# Designing a minibinder against an I78 family peptidase inhibitor

The target is an I78 family peptidase inhibitor from Sphingomonas, possibly one domain of it.

Target: MLWLLVLAAMPQEEVGPQEDAGVCAAGQAEVLVGERYRRGVPTRAKRLSGARTVRVMWPGQMVTMDFREDRINVRVDYRRRIVAVRCG

Starting binder: QPIPSEIEAYQKGDELYIIVGFRVPEDASDDEFDDIIDAAQEIARSMNPETYEIYESEDINYVFVELTYDLQ

Structure prediction before any mutation:
């Protein structure tokens, strides 16, 4: 019995297949586009993308051009609607 | 009208950063949250920074506004 999976692991919140924590994949997070920004959107974006961090980009905000493979970016327009989500 | 619960400032190189924090009650309604975001945006507008960022720190129930100024 090999519970190397036991993984010793870490039993906490397990829910579905465990992906590499922190590596961002935007595909499922695209369902957020078109929604109004509400409390908790950053948490949803991290969950849907697998990203470890999130950056919300507000209208008129200057953003760095650095790339982070573990970050999901959530862009919001003047009407507080989510208009894009993208890893970086 | 939401009121900031903390304000800090620090300088890094030629830039000054001001960070304003709003506590968000755990049971805040959508309207109360919107009021906090509106207040954060009004601070960013009225304090005229070179650039700004508004972000949630969900684990401590805060919304922060970070304002950046060029000291040159």
């Amino acid at each position: 019995m090999l519970w190397l999976l036991v993984l010793a692991a870490m039993p906490q919140e397990e829910v579905g297949p465990q992906e590499d924590a922190g590596v961002c994949a935007a595909g499922q997070a695209e369902v957020l586009v078109g929604e109004r920004y509400r409390r908790g959107v950053p948490t949803r974006a991290k969950r849907l993308s697998g990203a470890r961090t999130v950056r919300v980009m507000w209208p008129g905000q200057m953003v760095t051009m650095d790339f982070r493979e573990d970050r999901i970016n959530v862009r919001v327009d003047y009407r507080r609607r989510i208009v894009a989500v993208r890893c970086g | 009208q939401p009121i900031p619960s903390e304000i800090e400032a620090y300088q890094k190189g030629d830039e000054l950063y001001i960070i304003v924090g709003f506590r968000v009650p755990e049971d805040a309604s959508d309207d109360e949250f919107d009021d906090i975001i509106d207040a954060a945006q009004e601070i960013a507008r009225s304090m005229n920074p070179e650039t700004y960022e508004i972000y949630e720190s969900e684990d401590i129930n805060y919304v922060f506004v970070e304002l950046t100024y060029d000291l040159q």

Every structure and outcome we discuss is computed rather than measured.

## The helix and the strand beside it

We begin with V24L+P25E+I37V+E50Y. Binder V24 and P25 contact target R39, I37 rests against target W58 and R80, and E50 grazes target M62. Our model estimates that binding is essentially unchanged, so the starting design remains our best so far, the incumbent. The first three positions keep their contacts, and Y50 settles against target M62.

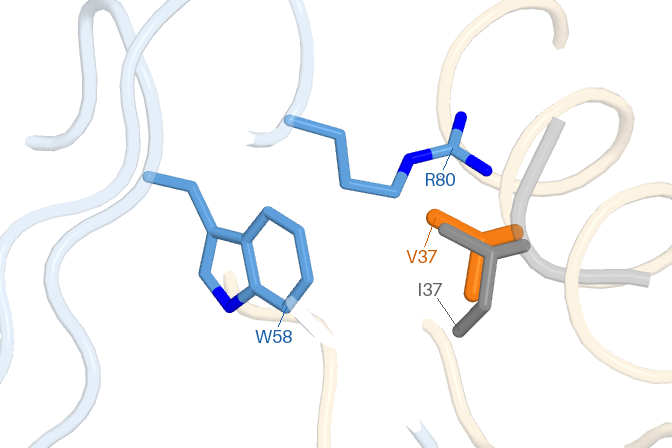
I37V beside target W58 and R80, with the old side chain gray, the new one orange and target residues blue. The close-ups each come from a single predicted structure, whose polar contacts are dashed; a bond that most other predictions lack is treated as absent in the text.

Next comes D38E+E56V. Binder D38 forms a salt bridge with target R80, while E56 hydrogen-bonds to target Y37 and the G40 backbone and lies against P42. The computed outcome is strongly negative for binding. No reliable pose emerges, and we cannot divide the blame between the substitutions.

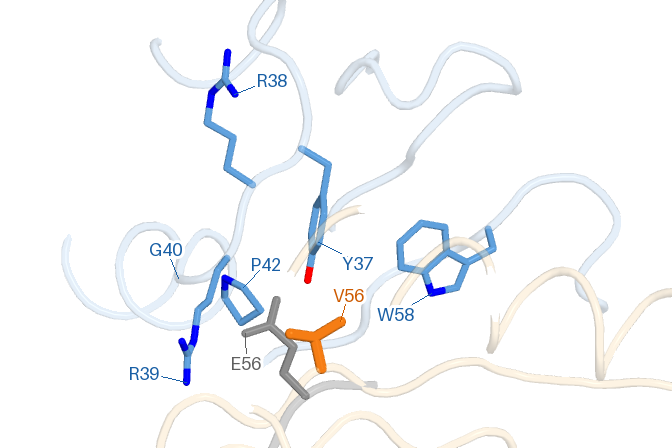
E56V among target Y37, R38, R39, G40, P42 and W58.

Now we change that same glutamate alone, with E56R. Predicted binding is greatly reduced, again without a trustworthy pose. A long, positive side chain probably cannot replace an acid so close to target R39.

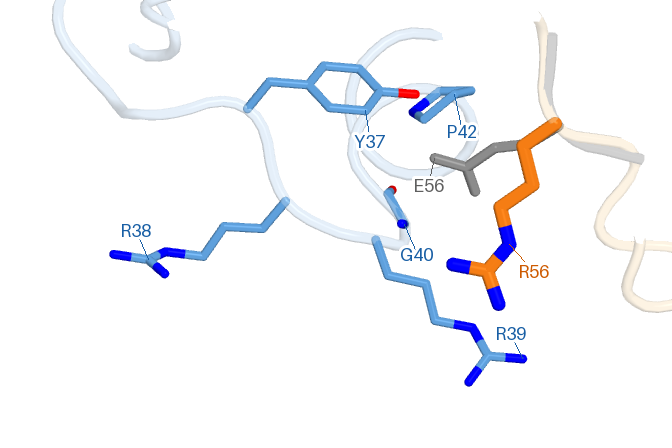
E56R near target Y37, R38, R39, G40 and P42.

D70P alters a binder strand residue with no lasting target contact. Placed in the incumbent, it leaves modelled binding about where it was, and we set it aside. The proline also stays clear of the target.

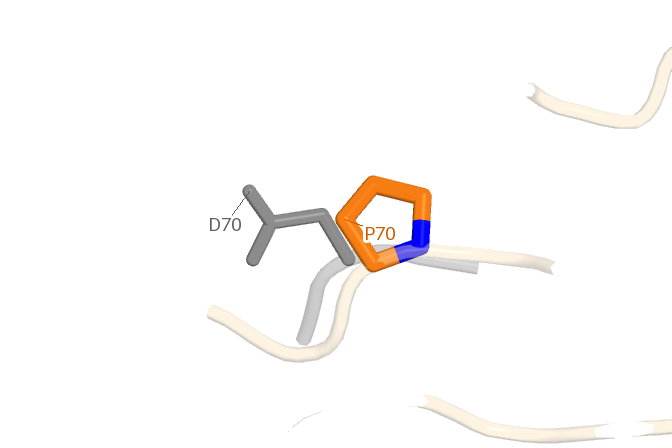
D70P, with no target residue close enough to draw.

D34Q removes a helix charge that pairs with target R36 and R80. Given this substitution, the binder is expected to bind no differently, so the incumbent stays. Glutamine hydrogen-bonds to the backbone of target Y37 and leans on R80, which may compensate for the lost salt bridges.

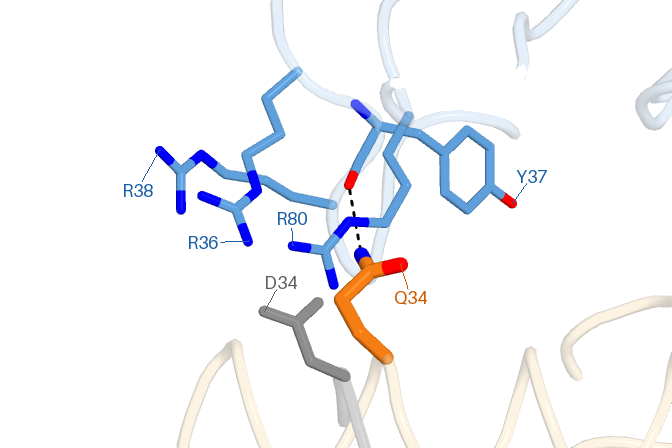
D34Q with target R36, Y37, R38 and R80.

## Around the target's arginines and tryptophan

I60G strips the side chain from a binder loop residue that has no steady partner. Predicted affinity improves greatly, and this becomes the incumbent. G60 makes a backbone hydrogen bond to target R39, and binder E58 trades a hydrogen bond to target T43 for a salt bridge with K46. Glycine's flexibility plausibly lets the loop fit more closely.

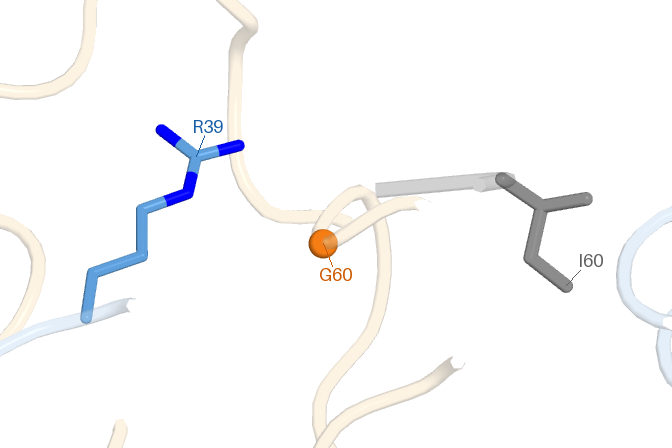
I60G next to target R39.

Our next step is E6L+D30E+I37A+E56T. Binder E6 makes no stable contact, D30 pairs with target R38, I37 lies on target W58 and R80, and E56 meets target Y37, R39, G40 and P42. The model estimates much weaker binding and finds no dependable pose. Shortening positions 37 and 56 is a plausible cause, though four simultaneous changes leave that open.

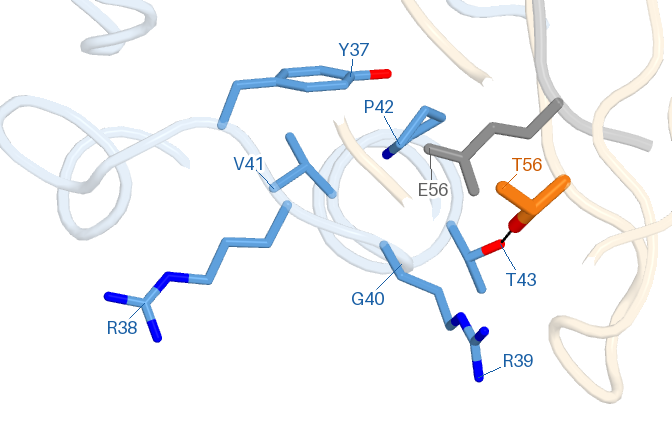
E56T amid target Y37, R38, R39, G40, V41, P42 and T43.

D34M returns to the aspartate that bridges target R36 and R80. Against the incumbent, the computed result is negative for binding. Methionine only rests on R80, and both salt bridges disappear. Since glutamine was tolerated earlier, polarity may matter more here than charge itself.

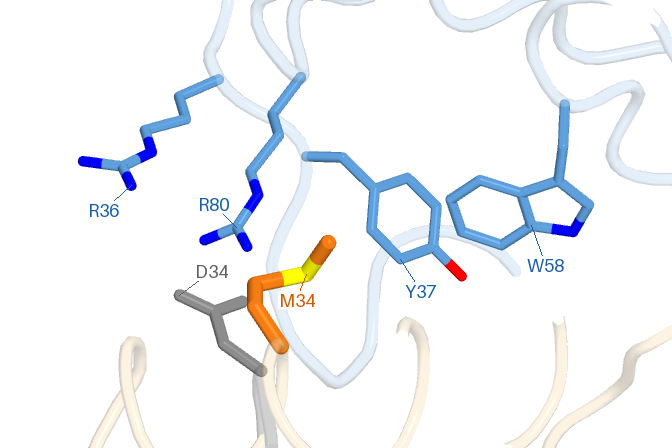
D34M with target R36, Y37, W58 and R80.

I54V trims a strand residue that lies against target W58 and hydrogen-bonds to it through the backbone. Modelled binding is practically unaltered, and we keep isoleucine. Valine preserves both interactions, suggesting that the extra carbon is dispensable.

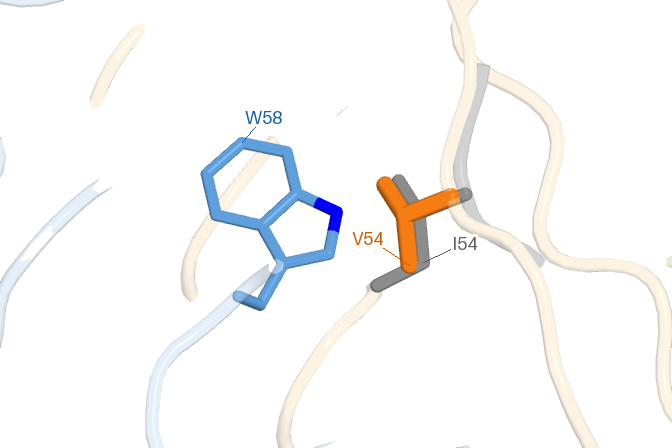
I54V against target W58.

I37Q puts an amide where the binder helix presses on target W58 and R80. In the incumbent, it shifts predicted binding very unfavorably. Glutamine still touches W58 but loses R80. A hydrophobic side chain probably suits the tryptophan ring and the arginine's carbon stem better.

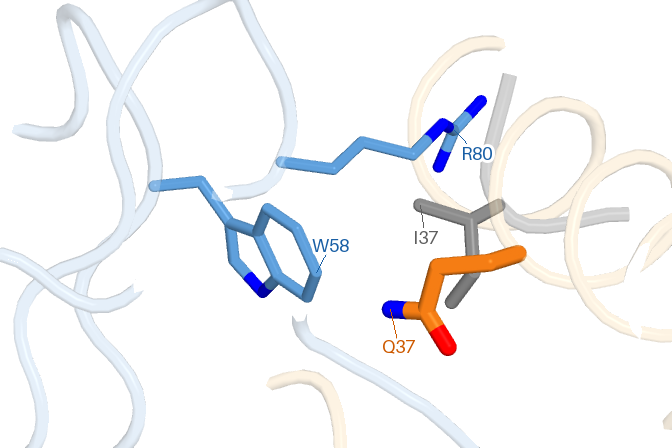
I37Q beside target W58 and R80.

Consider Q41L+Y55K. Binder Q41 hydrogen-bonds to target R80, and Y55 has no consistent contact. With this pair the binder is predicted to bind better, and we carry both forward. L41 lies against target W58, K55 has no steady partner, and binder N61 regains a hydrogen bond to target R39, although E56 loses its bond to target Y37. Extra hydrophobic cover for W58 is an attractive explanation, but neither substitution is tested alone.

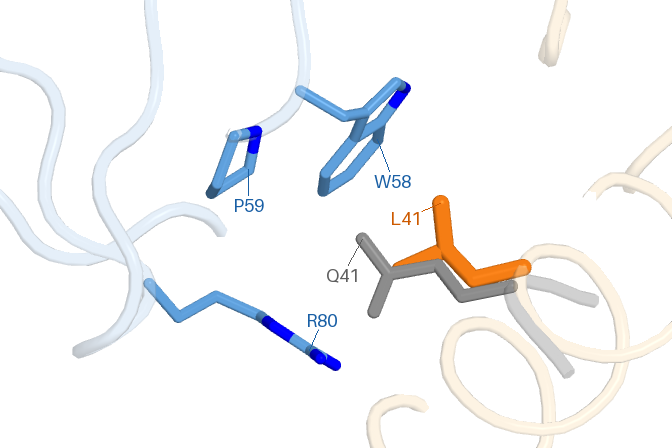
Q41L near target W58, P59 and R80.

## The periphery and the binder's loops

E42Q neutralizes a helix residue that makes no sustained target contact. Predicted affinity is about the same, and the incumbent stands. Glutamine finds no partner either, so this charge seems to matter little.

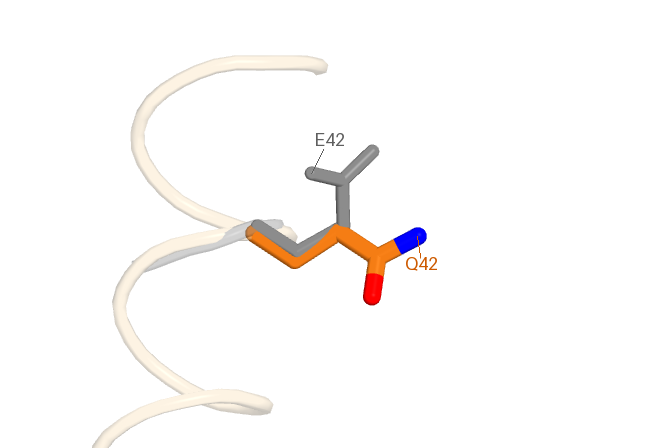
E42Q, with no target residue near enough to show.

Then we try E6S+Y17I+P25A+E58D. Binder E6 and Y17 lack steady contacts, P25 makes a backbone hydrogen bond to target R39, and E58 engages target T43 and K46. Our model estimates stronger binding, so all four enter the incumbent. A25 and D58 keep the same partners, while S6 and I17 have none. The contacts do not explain this gain.

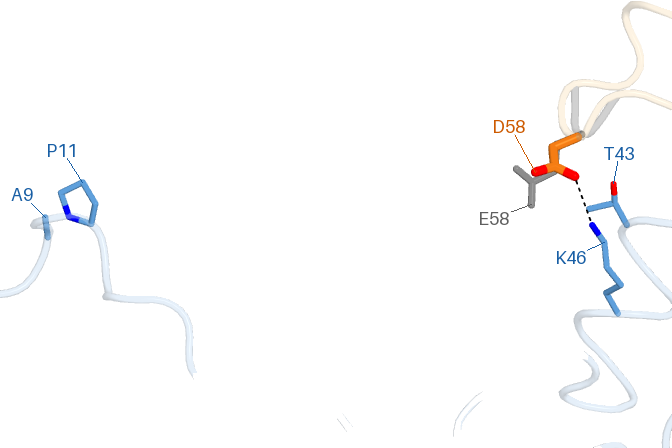
E58D with target A9, P11, T43 and K46.

## Across the center of the interface

I37E+D38Q moves a negative charge one place along the helix. Binder I37 sits on target W58 and R80, and D38 pairs with that arginine. The computed effect on binding is strongly negative. E37 takes over the R80 salt bridge and touches target Y37 and W58, while Q38 loses contact. Relocating the bridge apparently cannot make up for the original pairing of a hydrophobic residue and an acid.

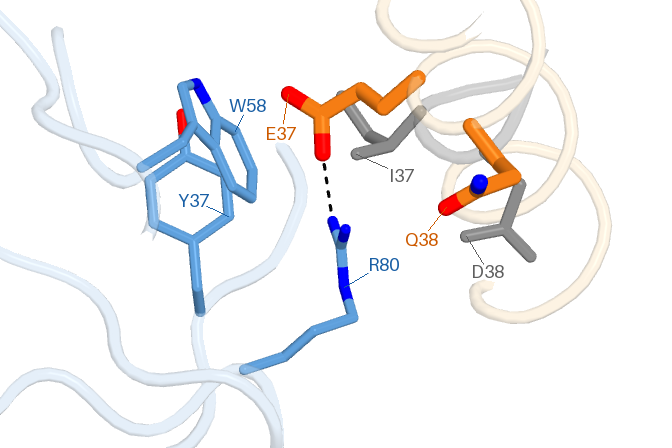
I37E+D38Q facing target Y37, W58 and R80.

In A25P+L41Y+E56Q+S57H, the outgoing A25 bonds to target R39, L41 covers target W58, E56 meets target R39, G40 and P42, and S57 brushes target T43. Predicted binding falls sharply. P25 keeps its bond and Q56 adds hydrogen bonds, but Y41 leaves W58, H57 has no steady contact, and binder D58 loses target T43 and K46. These losses, or the missing charge at 56, may outweigh the new bonds.

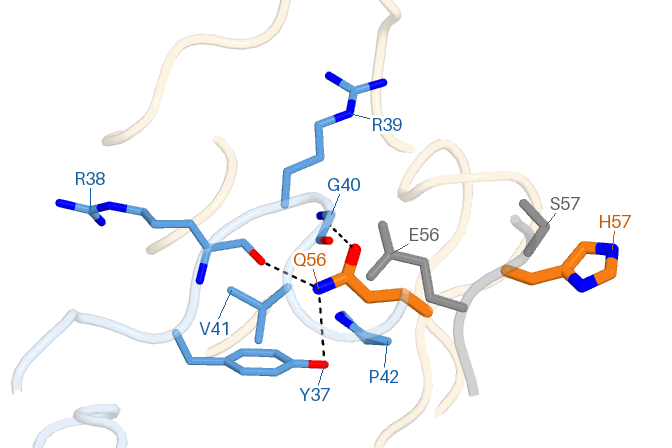
E56Q+S57H near target Y37, R38, R39, G40, V41 and P42.

Now take F33L+I37L+Y52F+E53Q. Binder F33 spans target Y37, R38 and R39, I37 contacts target W58 and R80, Y52 holds target Q61, and E53 is marginal. Together, the substitutions move modelled binding unfavorably. The pose shifts: L33 retains only R39, L37 leaves W58, F52 moves onto it, and Q53 remains marginal. Even conservative replacements, it seems, can disturb the fit.

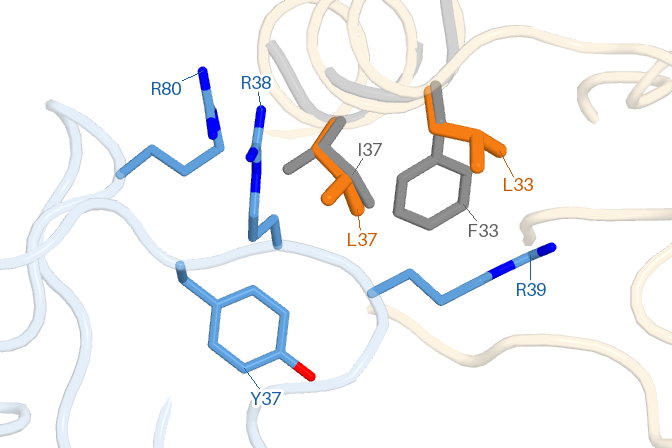
I37L+F33L with target Y37, R38, R39 and R80.

A28T+F33I+I54F+G60V changes binder A28, which skims target R39, along with F33 on target Y37 through R39, I54 on target W58, and G60, bonded to R39. This binder is expected to bind far worse, and no credible pose appears. Valine may undo the loop fit that glycine allowed, but the other substitutions could also be responsible.

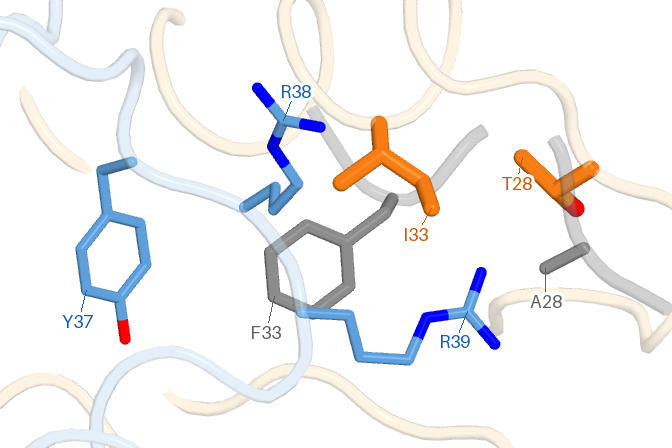
F33I+A28T beside target Y37, R38 and R39.

D38E, alone this time, lengthens the acid paired with target R80. Predicted affinity is reduced. The salt bridge survives, but binder D34 and D58 lose backbone hydrogen bonds to target R80 and T43, respectively. The extra carbon probably nudges the partners out of alignment.

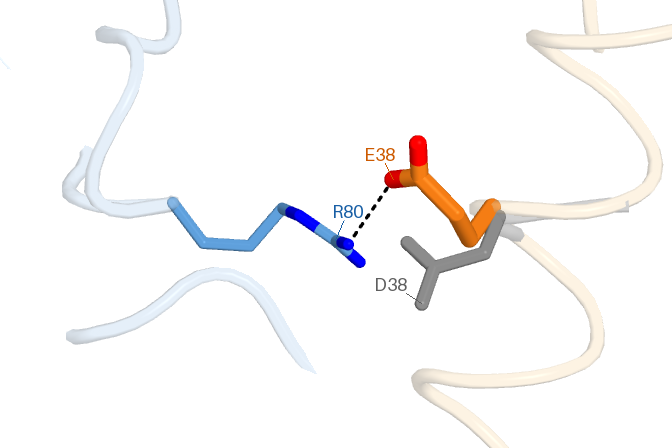
D38E opposite target R80.

We turn to E26P+Y52F+I54L+D58S. Binder E26 grazes target R39, Y52 bonds to target Q61, I54 rests on target W58, and D58 engages target T43 and K46. The model estimates greatly diminished binding. P26 and L54 keep similar contacts, but F52 lies on target G60 and Q61 without the backbone bond, and S58 loses the K46 salt bridge. Either loss could contribute.

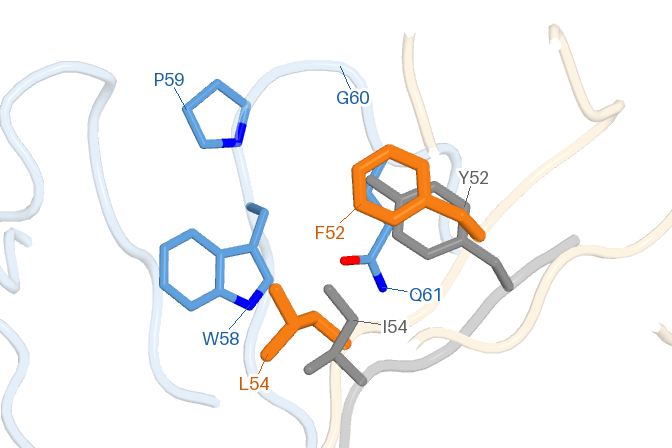
Y52F+I54L near target W58, P59, G60 and Q61.

## What this target wants

The best design carries E6S+Y17I+P25A+Q41L+Y55K+E58D+I60G. It is predicted to bind far better than the starting design, with a confidently modelled interface.

Its sequence: QPIPSSIEAYQKGDELIIIVGFRVAEDASDDEFDDIIDAALEIARSMNPETYEIKESDDGNYVFVELTYDLQ

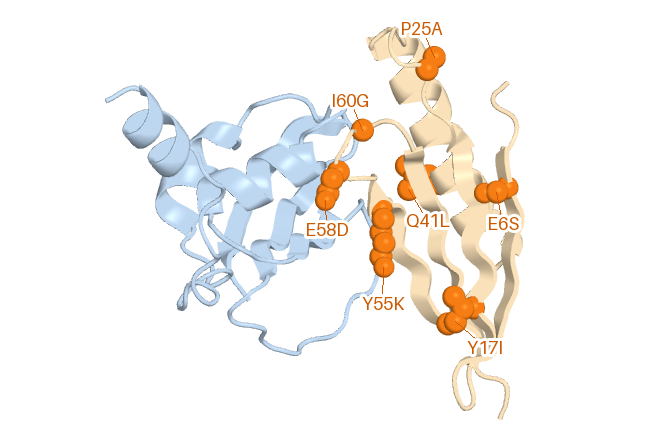
The whole final complex, with the target pale blue, the binder pale orange and side chains that differ from the start as orange spheres.

The predictions favor hydrophobic side chains around target W58, supplied by binder I37, L41 and I54. Valine is tolerated at 54 and, in combination, at 37, where polar replacements are best avoided.

Around that patch, they favor acids facing the target's positive charges: binder D34 at target R36, the short D38 at R80, and an acid at 58 for K46. Position 34 accepts glutamine but not methionine. Keep binder E56 against target R39, G40 and P42, since every variant replacing it is predicted to bind far worse, although only arginine is tested alone.

Target R39 is held by the binder backbone at 24, 25 and 60, and by N61, with glycine at 60 giving the clearest single gain. Binder F33 across target Y37 through R39 and Y52 at target Q61 also look worth keeping, though they change only in groups. Above all, the predictions favor preserving this fit, because new contacts can accompany weaker modelled binding when established ones are lost.